User: The target is a bacterial thioredoxin domain-containing protein.

Target sequence: MKVIKINSLWCPACLIMNNLLDKVKDKYALDIIDYDYDEDHEKIKIYNIGKILPVIIFLDNNNKEIKRIIGELKIKELTKILDNLERGF

Starting nanobody, numbered sequentially along the chain: QVKLQESGGGLVQPGGSLRLSCASSVPLSSLVVMGWYRQAPGKQRELVAGITGNGNTFYADSVKGRFTISRDDAKNTVFLQMNSLTTEDTAVYYCNALRFGPNSEEEYWGQGTQVTVSS

Computed backbone of the complex, before any changes:
């Protein structure tokens, strides 16, 4: 499953979500490309990223966005989303 | 490798219109995003417009309402319709694409096409 993750160095919610995604990335076969909100500012403009981080964007096999998570979640919420995405595709 | 070929640049009077095309050597569904950048002499290259696989678009504030980006997946082509042109729009326009690679993003650029707006 293709994932675009937009985060920053000094972002507590980003650290939490990074840890959660690391725990589950092998189970759900997540391929993650990381962007930094500040260093990659030009490249991420197209995704219309607001002020709340992290932003985690799930793509299908045709590179279309199918889900977006903004901010932090608990592991139960994250796995429910991932289970639904796997079932749908 | 992805090859991008721009066309449609040229000389136009202020208030005029041009349509840029960017043909891709691969299906557009294999690309995460395509867009147009421009670079005027002595200035930094800036993102002008972009379009995702979902058809979501981005426009720089300086071109909103005047420029329209669109895609034709059957022709593997992205277009930039430029209306109400001013001398401030004079630049080399570059097509750009991002591909989701197995290890990292892959970025591809066209050779550029000159747009000149002068009275």
């Amino acid at each position: 499953m293709k994932v675009i993750k937009i985060n920053s160095l000094w972002c507590p919610a980003c650290l939490i979500m990074n840890n959660l995604l690391d725990k589950v990335k092998d189970k759900y076969a997540l391929d993650i490309i990381d962007y930094d909100y500040d260093e990659d500012h030009e490249k991420i403009k197209i995704y219309n990223i607001g002020k709340i981080l992290p932003v985690i964007i799930f793509l299908d096999n045709n590179n279309k966005e199918i889900k977006r998570i903004i901010g932090e979640l608990k592991i139960k919420e994250l796995t429910k989303i991932l289970d639904n995405l796997e079932r749908g595709f | 490798q992805v090859k991008l070929q721009e066309s449609g640049g040229g000389l136009v009077q202020p208030g005029g219109s041009l349509r840029l095309s960017c043909a891709s050597s691969v299906p557009l569904s294999s690309l995460v995003v395509m867009g147009w950048y421009r670079q005027a002499p002595g200035k930094q290259r800036e993102l002008v417009a972009g379009i995702t696989g979902n058809g979501n678009t981005f426009y720089a504030d300086s071109v909103k309402g005047r420029f329209t980006i669109s895609r034709d997946d059957a022709k593997n082509t992205v277009f930039l319709q430029m209306n109400s042109l001013t001398t401030e729009d004079t630049a080399v326009y570059y097509c750009n694409a991002l591909r989701f690679g197995p290890n990292s993003e892959e970025e591809y650029w066209g050779q550029g096409t000159q747009v000149t707006v002068s009275s």

Reply: All structures and binding outcomes here are computed predictions, not assay measurements.

User: What does S29T/I51L/N56I/F100M do to the starting binder?

Reply: The modelled interaction gets much weaker. In the starting binder, CDR1 Ser29 makes a backbone hydrogen bond to target Asn63, CDR2 Ile51 and Asn56 graze target Ile46, and CDR3 Phe100 rests on the target's strand residues Lys2, Val3, Asp31 and Ile33. The candidate has no reliable placement, and no single mutation can be blamed.

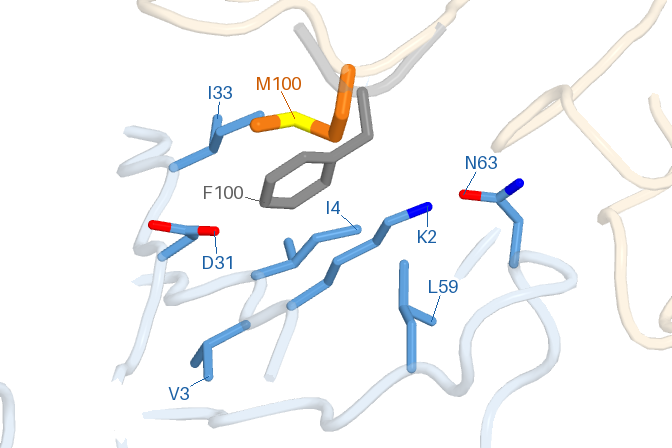
F100M is overlaid on the earlier pose near target Lys2 and Ile33, with the old side chain gray, the new one orange and target residues blue. In every panel, a dashed line is a polar contact in that particular model; the text follows the consensus of the predictions, so the two can differ.

User: What about S29F alone?

Reply: It scores far below the starting design. The binder's hydrogen bond to target Asn63 uses backbone, which phenylalanine also has, yet the pose becomes uncertain. A bulky ring may disturb how CDR1 meets that target loop.

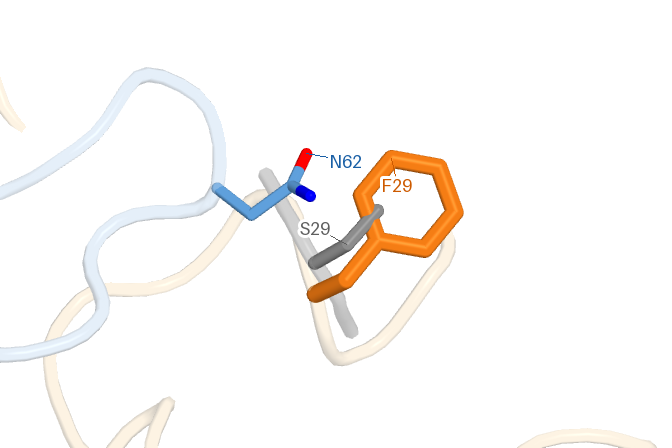
S29F is shown beside target Asn62.

User: And F100W?

Reply: This mutation is expected to reduce affinity sharply. Tryptophan keeps the aromatic character of binder Phe100, but its larger ring may fit the target's strands less well. No dependable pose emerges to check that.

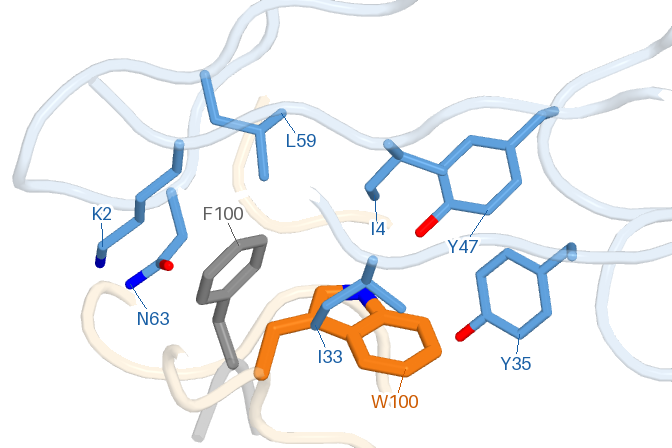
F100W is overlaid on the earlier pose near target Lys2, Ile4 and Ile33.

User: How does S30K fare?

Reply: The modelled interaction weakens greatly. Binder Ser30 in CDR1 only brushes target Asn63, and with a long, charged lysine there, the binder cannot be placed reliably. That faint contact does not explain so large a loss.

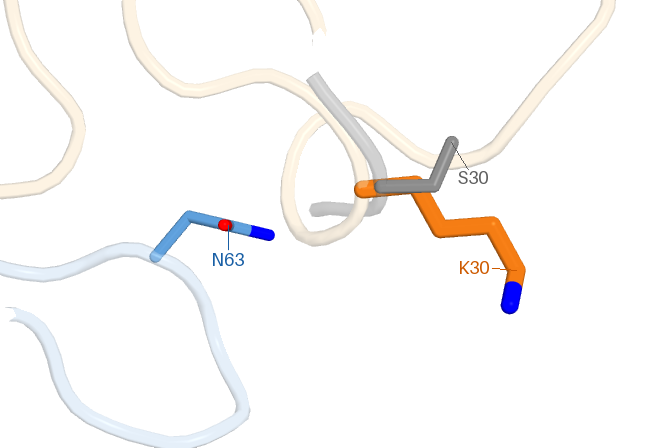
S30K is shown beside target Asn63.

User: What happens with L98M?

Reply: It is expected to enhance affinity, and this candidate becomes the running best. Binder Leu98 in CDR3 grazes only target Tyr35, whereas methionine also lightly reaches target Ile4 and Tyr47. Its flexible, unbranched chain may follow this hydrophobic surface better.

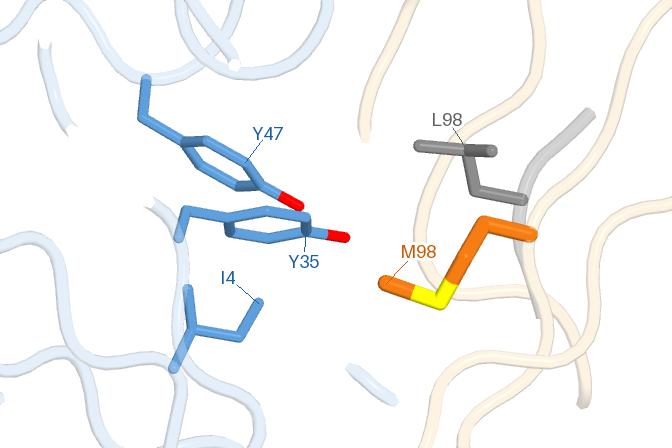
L98M is shown with target Ile4, Tyr35 and Tyr47.

User: With Met98 carried forward, what does S29T/N54Y/F100L/E105Q do?

Reply: The candidate scores far below the running best. Besides changing binder Ser29 and Phe100, it replaces Asn54, which hydrogen-bonds to the backbone of target Glu65, and Glu105, which hydrogen-bonds to target Tyr35 and forms a salt bridge with target Lys43. Neutral glutamine cannot keep that charge pair, but the pose is unresolved and the effects are inseparable.

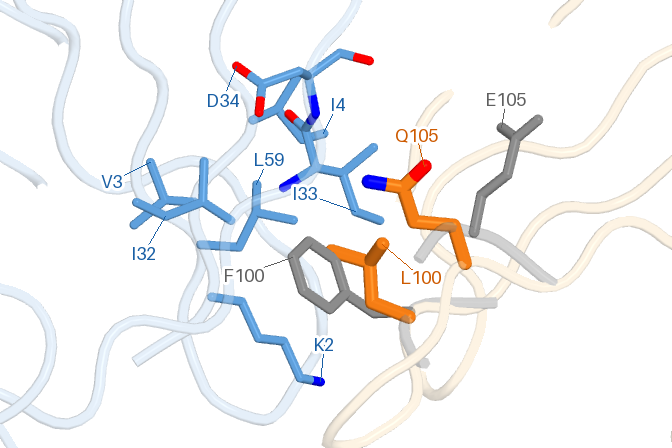
F100L/E105Q is overlaid on the earlier pose near target Lys2, Ile33 and Asp34.

User: And S29A/N54L/F58L/M98F?

Reply: A large drop in affinity is expected. In the running best, CDR2 Phe58 lies against Lys45 and Ile46 on a target helix. The candidate removes that ring, adds one at binder position 98 and strips polar groups from positions 29 and 54. Without a trustworthy pose, the cause stays open.

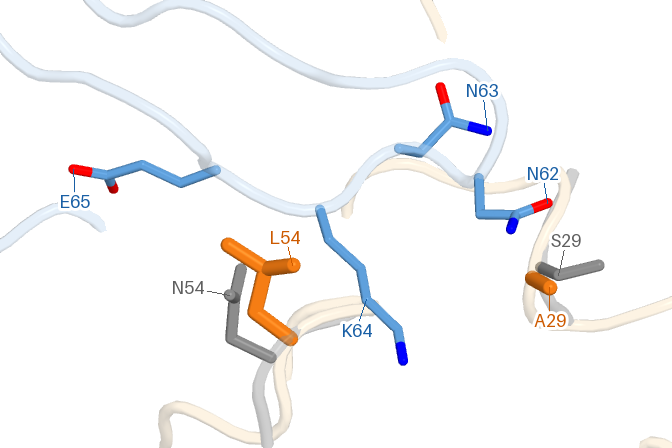
S29A/N54L is overlaid on the earlier pose near target Asn63, Lys64 and Glu65.

User: What does V32L do?

Reply: It makes the modelled interaction much weaker. Binder Val32 in CDR1 sits against target Leu59 and Asn63, while the leucine candidate finds no convincing placement. Both residues are hydrophobic, so shape may be what matters.

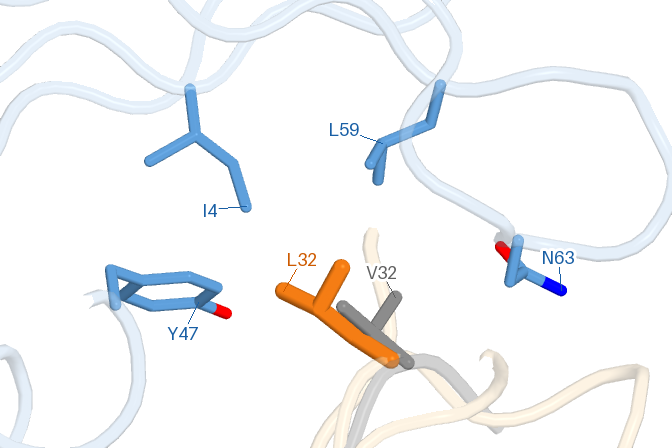
V32L is overlaid on the earlier pose near target Leu59 and Asn63.

User: How about N54L by itself?

Reply: This scores far below the running best. Binder Asn54 lies against target Lys64 and Glu65 and bonds to the latter's backbone. Leucine is similar in size, but its side chain cannot hydrogen-bond, which may explain why the pose becomes unreliable.

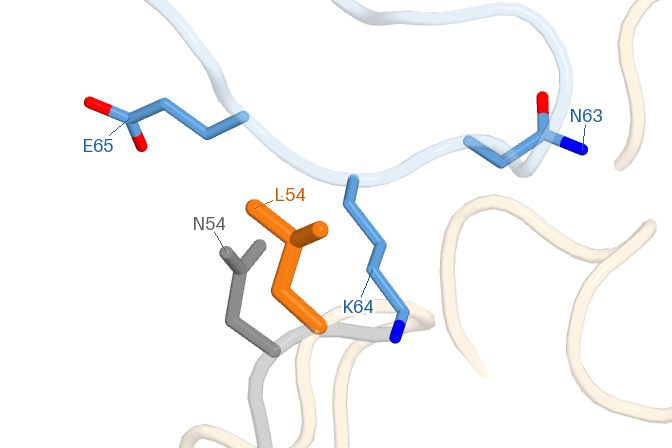
N54L is overlaid on the earlier pose near target Lys64 and Glu65.

User: What comes of L31A/I51W/G53Q/N54V?

Reply: Predicted affinity falls steeply. Binder Leu31 grazes target Asn63, binder Ile51 grazes target Ile46, and binder Gly53 skims target Asn63 and Lys64. Losing the binder's Asn54 amide or crowding CDR2 could hurt, but the new contacts cannot be determined.

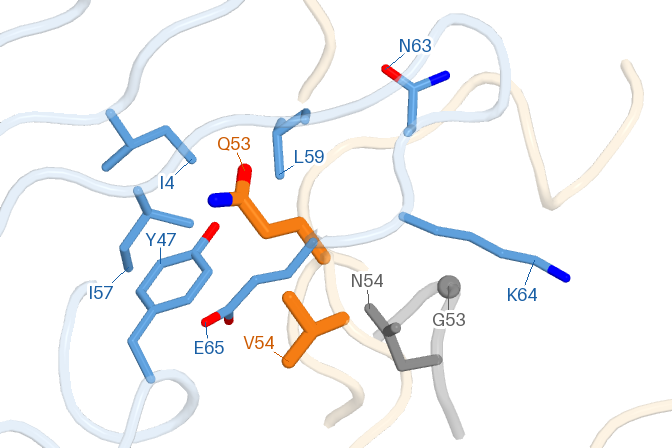
G53Q/N54V is overlaid on the earlier pose near target Leu59, Asn63 and Glu65.

User: And G53D alone?

Reply: The modelled interaction gets far weaker, with no settled pose. Aspartate adds bulk and charge where binder Gly53 approaches the target loop, and either might be hard to accommodate.

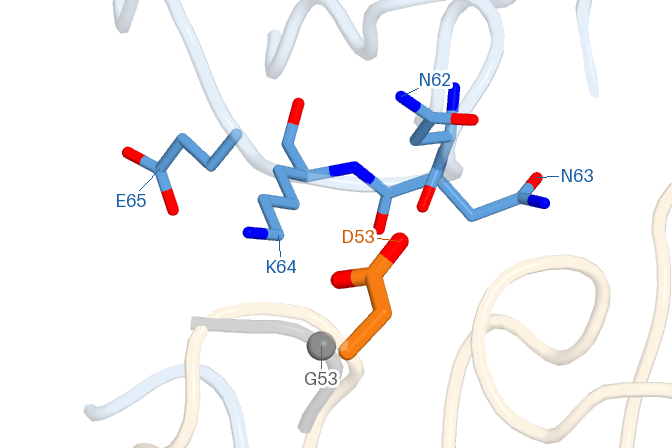
G53D is overlaid on the earlier pose near target Asn63 and Lys64.

User: What about V32I/I51D/P102F?

Reply: It scores far below the running best. Binder Ile32 keeps target Leu59 but loses Asn63, binder Asp51 still grazes target Ile46, and binder Phe102 brushes target Asp31 where proline had no lasting contact. Elsewhere, binder Asn103 gains a backbone hydrogen bond to target Asp31 and binder Glu105 settles against target Lys43, while binder Asn54 loses its packing with target Glu65. Position 51 usually faces a nanobody's core, so a charge there may be costly.

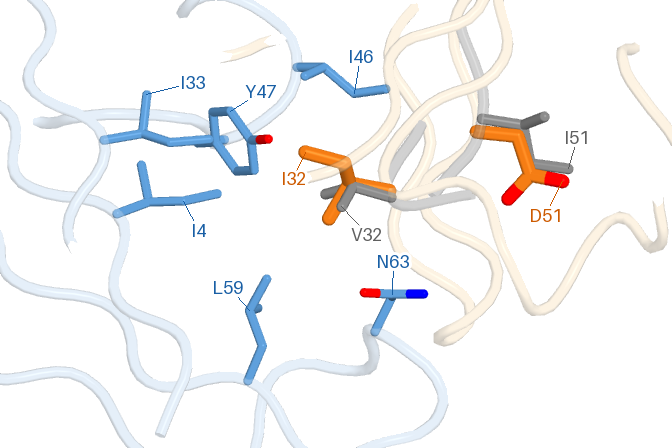
V32I/I51D is shown with target Ile46, Leu59 and Asn63.

User: How does G53Q/N56Q/F100M/S104D compare?

Reply: It is expected to reduce affinity greatly. Binder Asn56 has no steady partner in the running best, and binder Ser104 only skims target Ile33. Losing the binder's Phe100 ring or enlarging Gly53 seems a likelier cause, though no reliable pose confirms it.

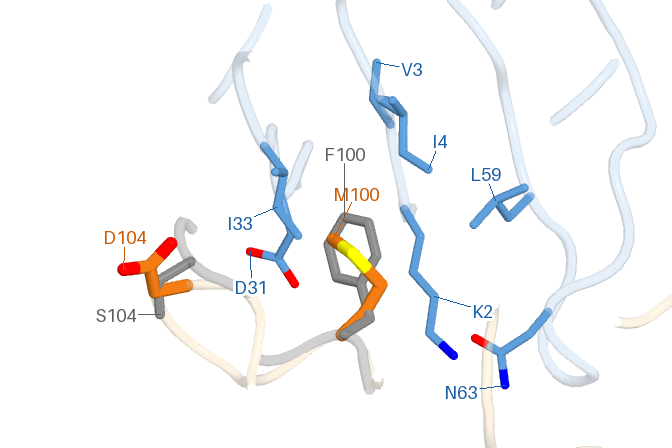
F100M/S104D is overlaid on the earlier pose near target Lys2, Asp31 and Ile33.

User: And G53Y/M98L/F100I?

Reply: The modelled interaction is much weaker, and the placement is uncertain. The candidate undoes the binder's helpful Met98, puts a large ring at position 53 and removes Phe100, whose contacts in the running best extend to target Ile4 and Leu59. Any of these could contribute.

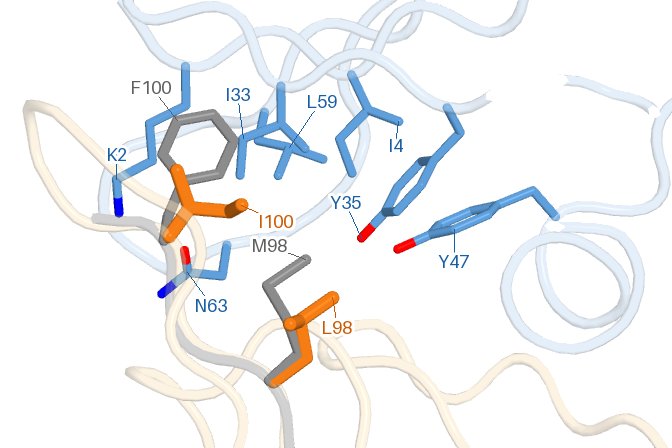
M98L/F100I is overlaid on the earlier pose near target Ile4, Ile33 and Tyr35.

User: What does L31F/V32F/N103G do?

Reply: The modelled interaction gets stronger, and all three mutations enter the running best. Binder Phe32 keeps valine's contacts with target Leu59 and Asn63 and adds Ile4 and Ile33. Binder Phe31, like leucine, only grazes target Asn63, while binder Gly103 brushes target Asp31 and Ile32 where asparagine had no stable contact. Binder Ser30 gains a backbone hydrogen bond to target Asn63, and binder Glu107 loses its salt bridge with target Lys43. A flat ring at position 32 may suit the hydrophobic strands better than branched side chains do, but no candidate isolates it.

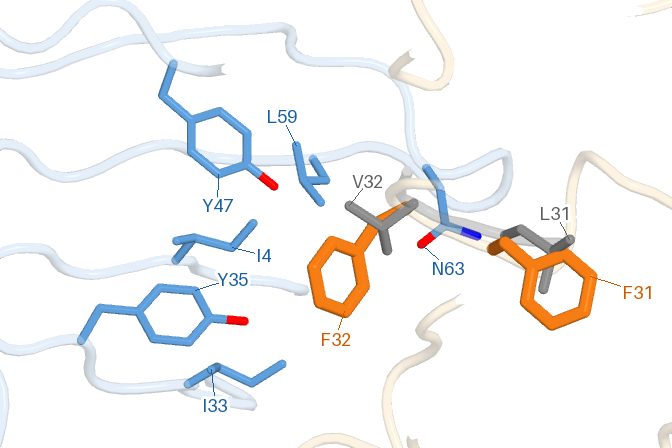
L31F/V32F is shown with target Ile4, Ile33, Leu59 and Asn63.

User: How does F100W fare on this background?

Reply: It scores below the running best, so Phe100 stays. Binder Trp100 touches the same target residues and adds a hydrogen bond to target Asp31. Binder Gly103 also bonds to that aspartate through its backbone, and framework Leu47 meets target Lys45. These gains do not explain the decline, but tryptophan trails phenylalanine on both backgrounds.

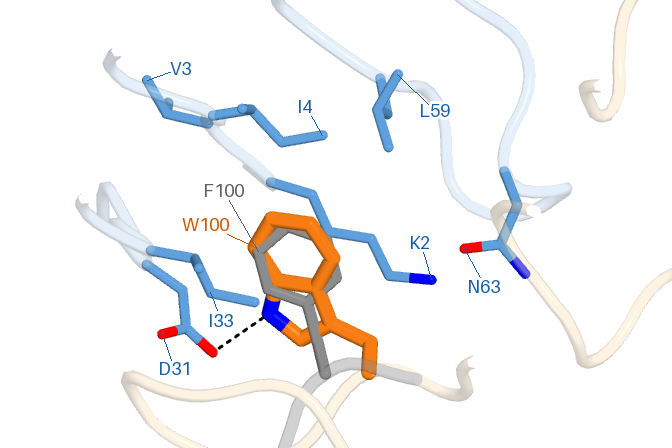
F100W is shown with target Lys2, Asp31 and Ile33.

User: What about G53A/N54D/F58A/P102R?

Reply: This candidate is expected to enhance affinity and becomes the running best. Binder Ala53 rests against target Asn63, which glycine only skimmed, so a methyl may fit where larger groups do not. Binder Asp54 packs less against target Glu65 but keeps the bond to its backbone and the contact with target Lys64, whose charge may suit it. Binder Ala58 still meets target Lys45 and Ile46, and binder Arg102, unlike proline, brushes target Asp31.

The backbones of binder Tyr59 and Gly103 gain hydrogen bonds to target Lys45 and Asp31, respectively, while binder Phe32 loses target Leu59. The credit belongs to the mutations as a set.

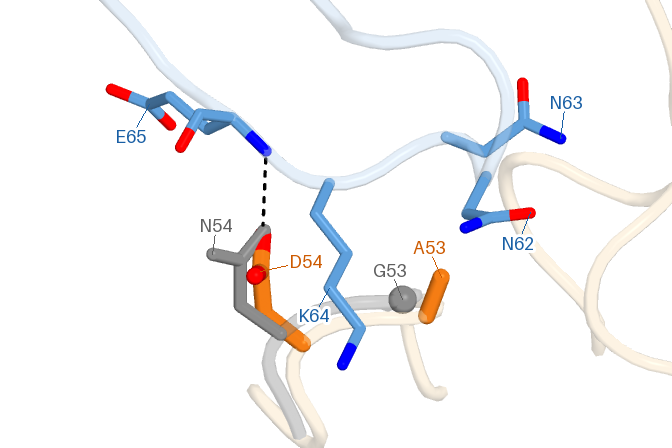
G53A/N54D is shown with target Asn63, Lys64 and Glu65.

User: Which design is best overall?

Reply: The one carrying L31F/V32F/G53A/N54D/F58A/L98M/P102R/N103G scores far above the start, and its interface is predicted with confidence.

Final sequence: QVKLQESGGGLVQPGGSLRLSCASSVPLSSFFVMGWYRQAPGKQRELVAGITADGNTAYADSVKGRFTISRDDAKNTVFLQMNSLTTEDTAVYYCNAMRFGRGSEEEYWGQGTQVTVSS

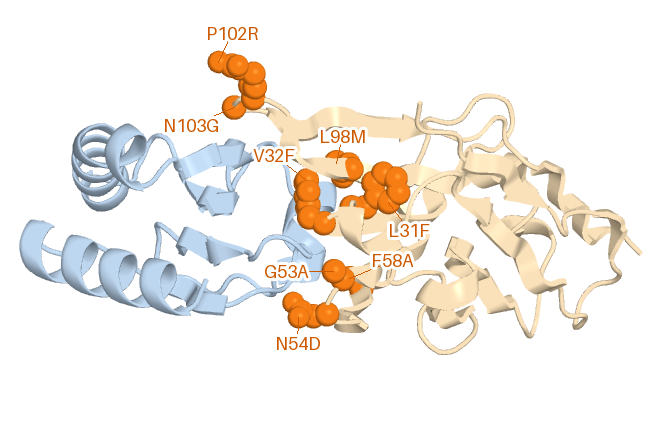
The final complex shows the target in pale blue and the binder in pale orange, with side chains that differ from the start as orange spheres.

User: What does this target want from a binder?

Reply: The predictions favor hydrophobic cover for the target's strands around Ile4 and Ile33, with phenylalanines at binder positions 32 and 100 and methionine at 98. At the target's Asn63 to Glu65 loop, they favor binder serines at 29 and 30 bonding through their backbones, a small residue at 53, and aspartate or asparagine at 54.

Along the target helix, binder Val33, Thr52 and Ala58 cover Ile46, while binder Leu47 and Tyr59 make backbone hydrogen bonds to target Glu42 and Lys45, respectively. Acidic side chains complete the interface: binder Asp61 pairs with target Lys45, and binder Glu105 engages target Lys43 and Tyr35.

The predictions argue against the binder mutations S29F, S30K, V32L, G53D, N54L and F100W, each unfavorable alone. Replacing Ile51, neutralizing Glu105 or putting a nonaromatic residue at 100 also looks risky, though that evidence comes only from combined mutations.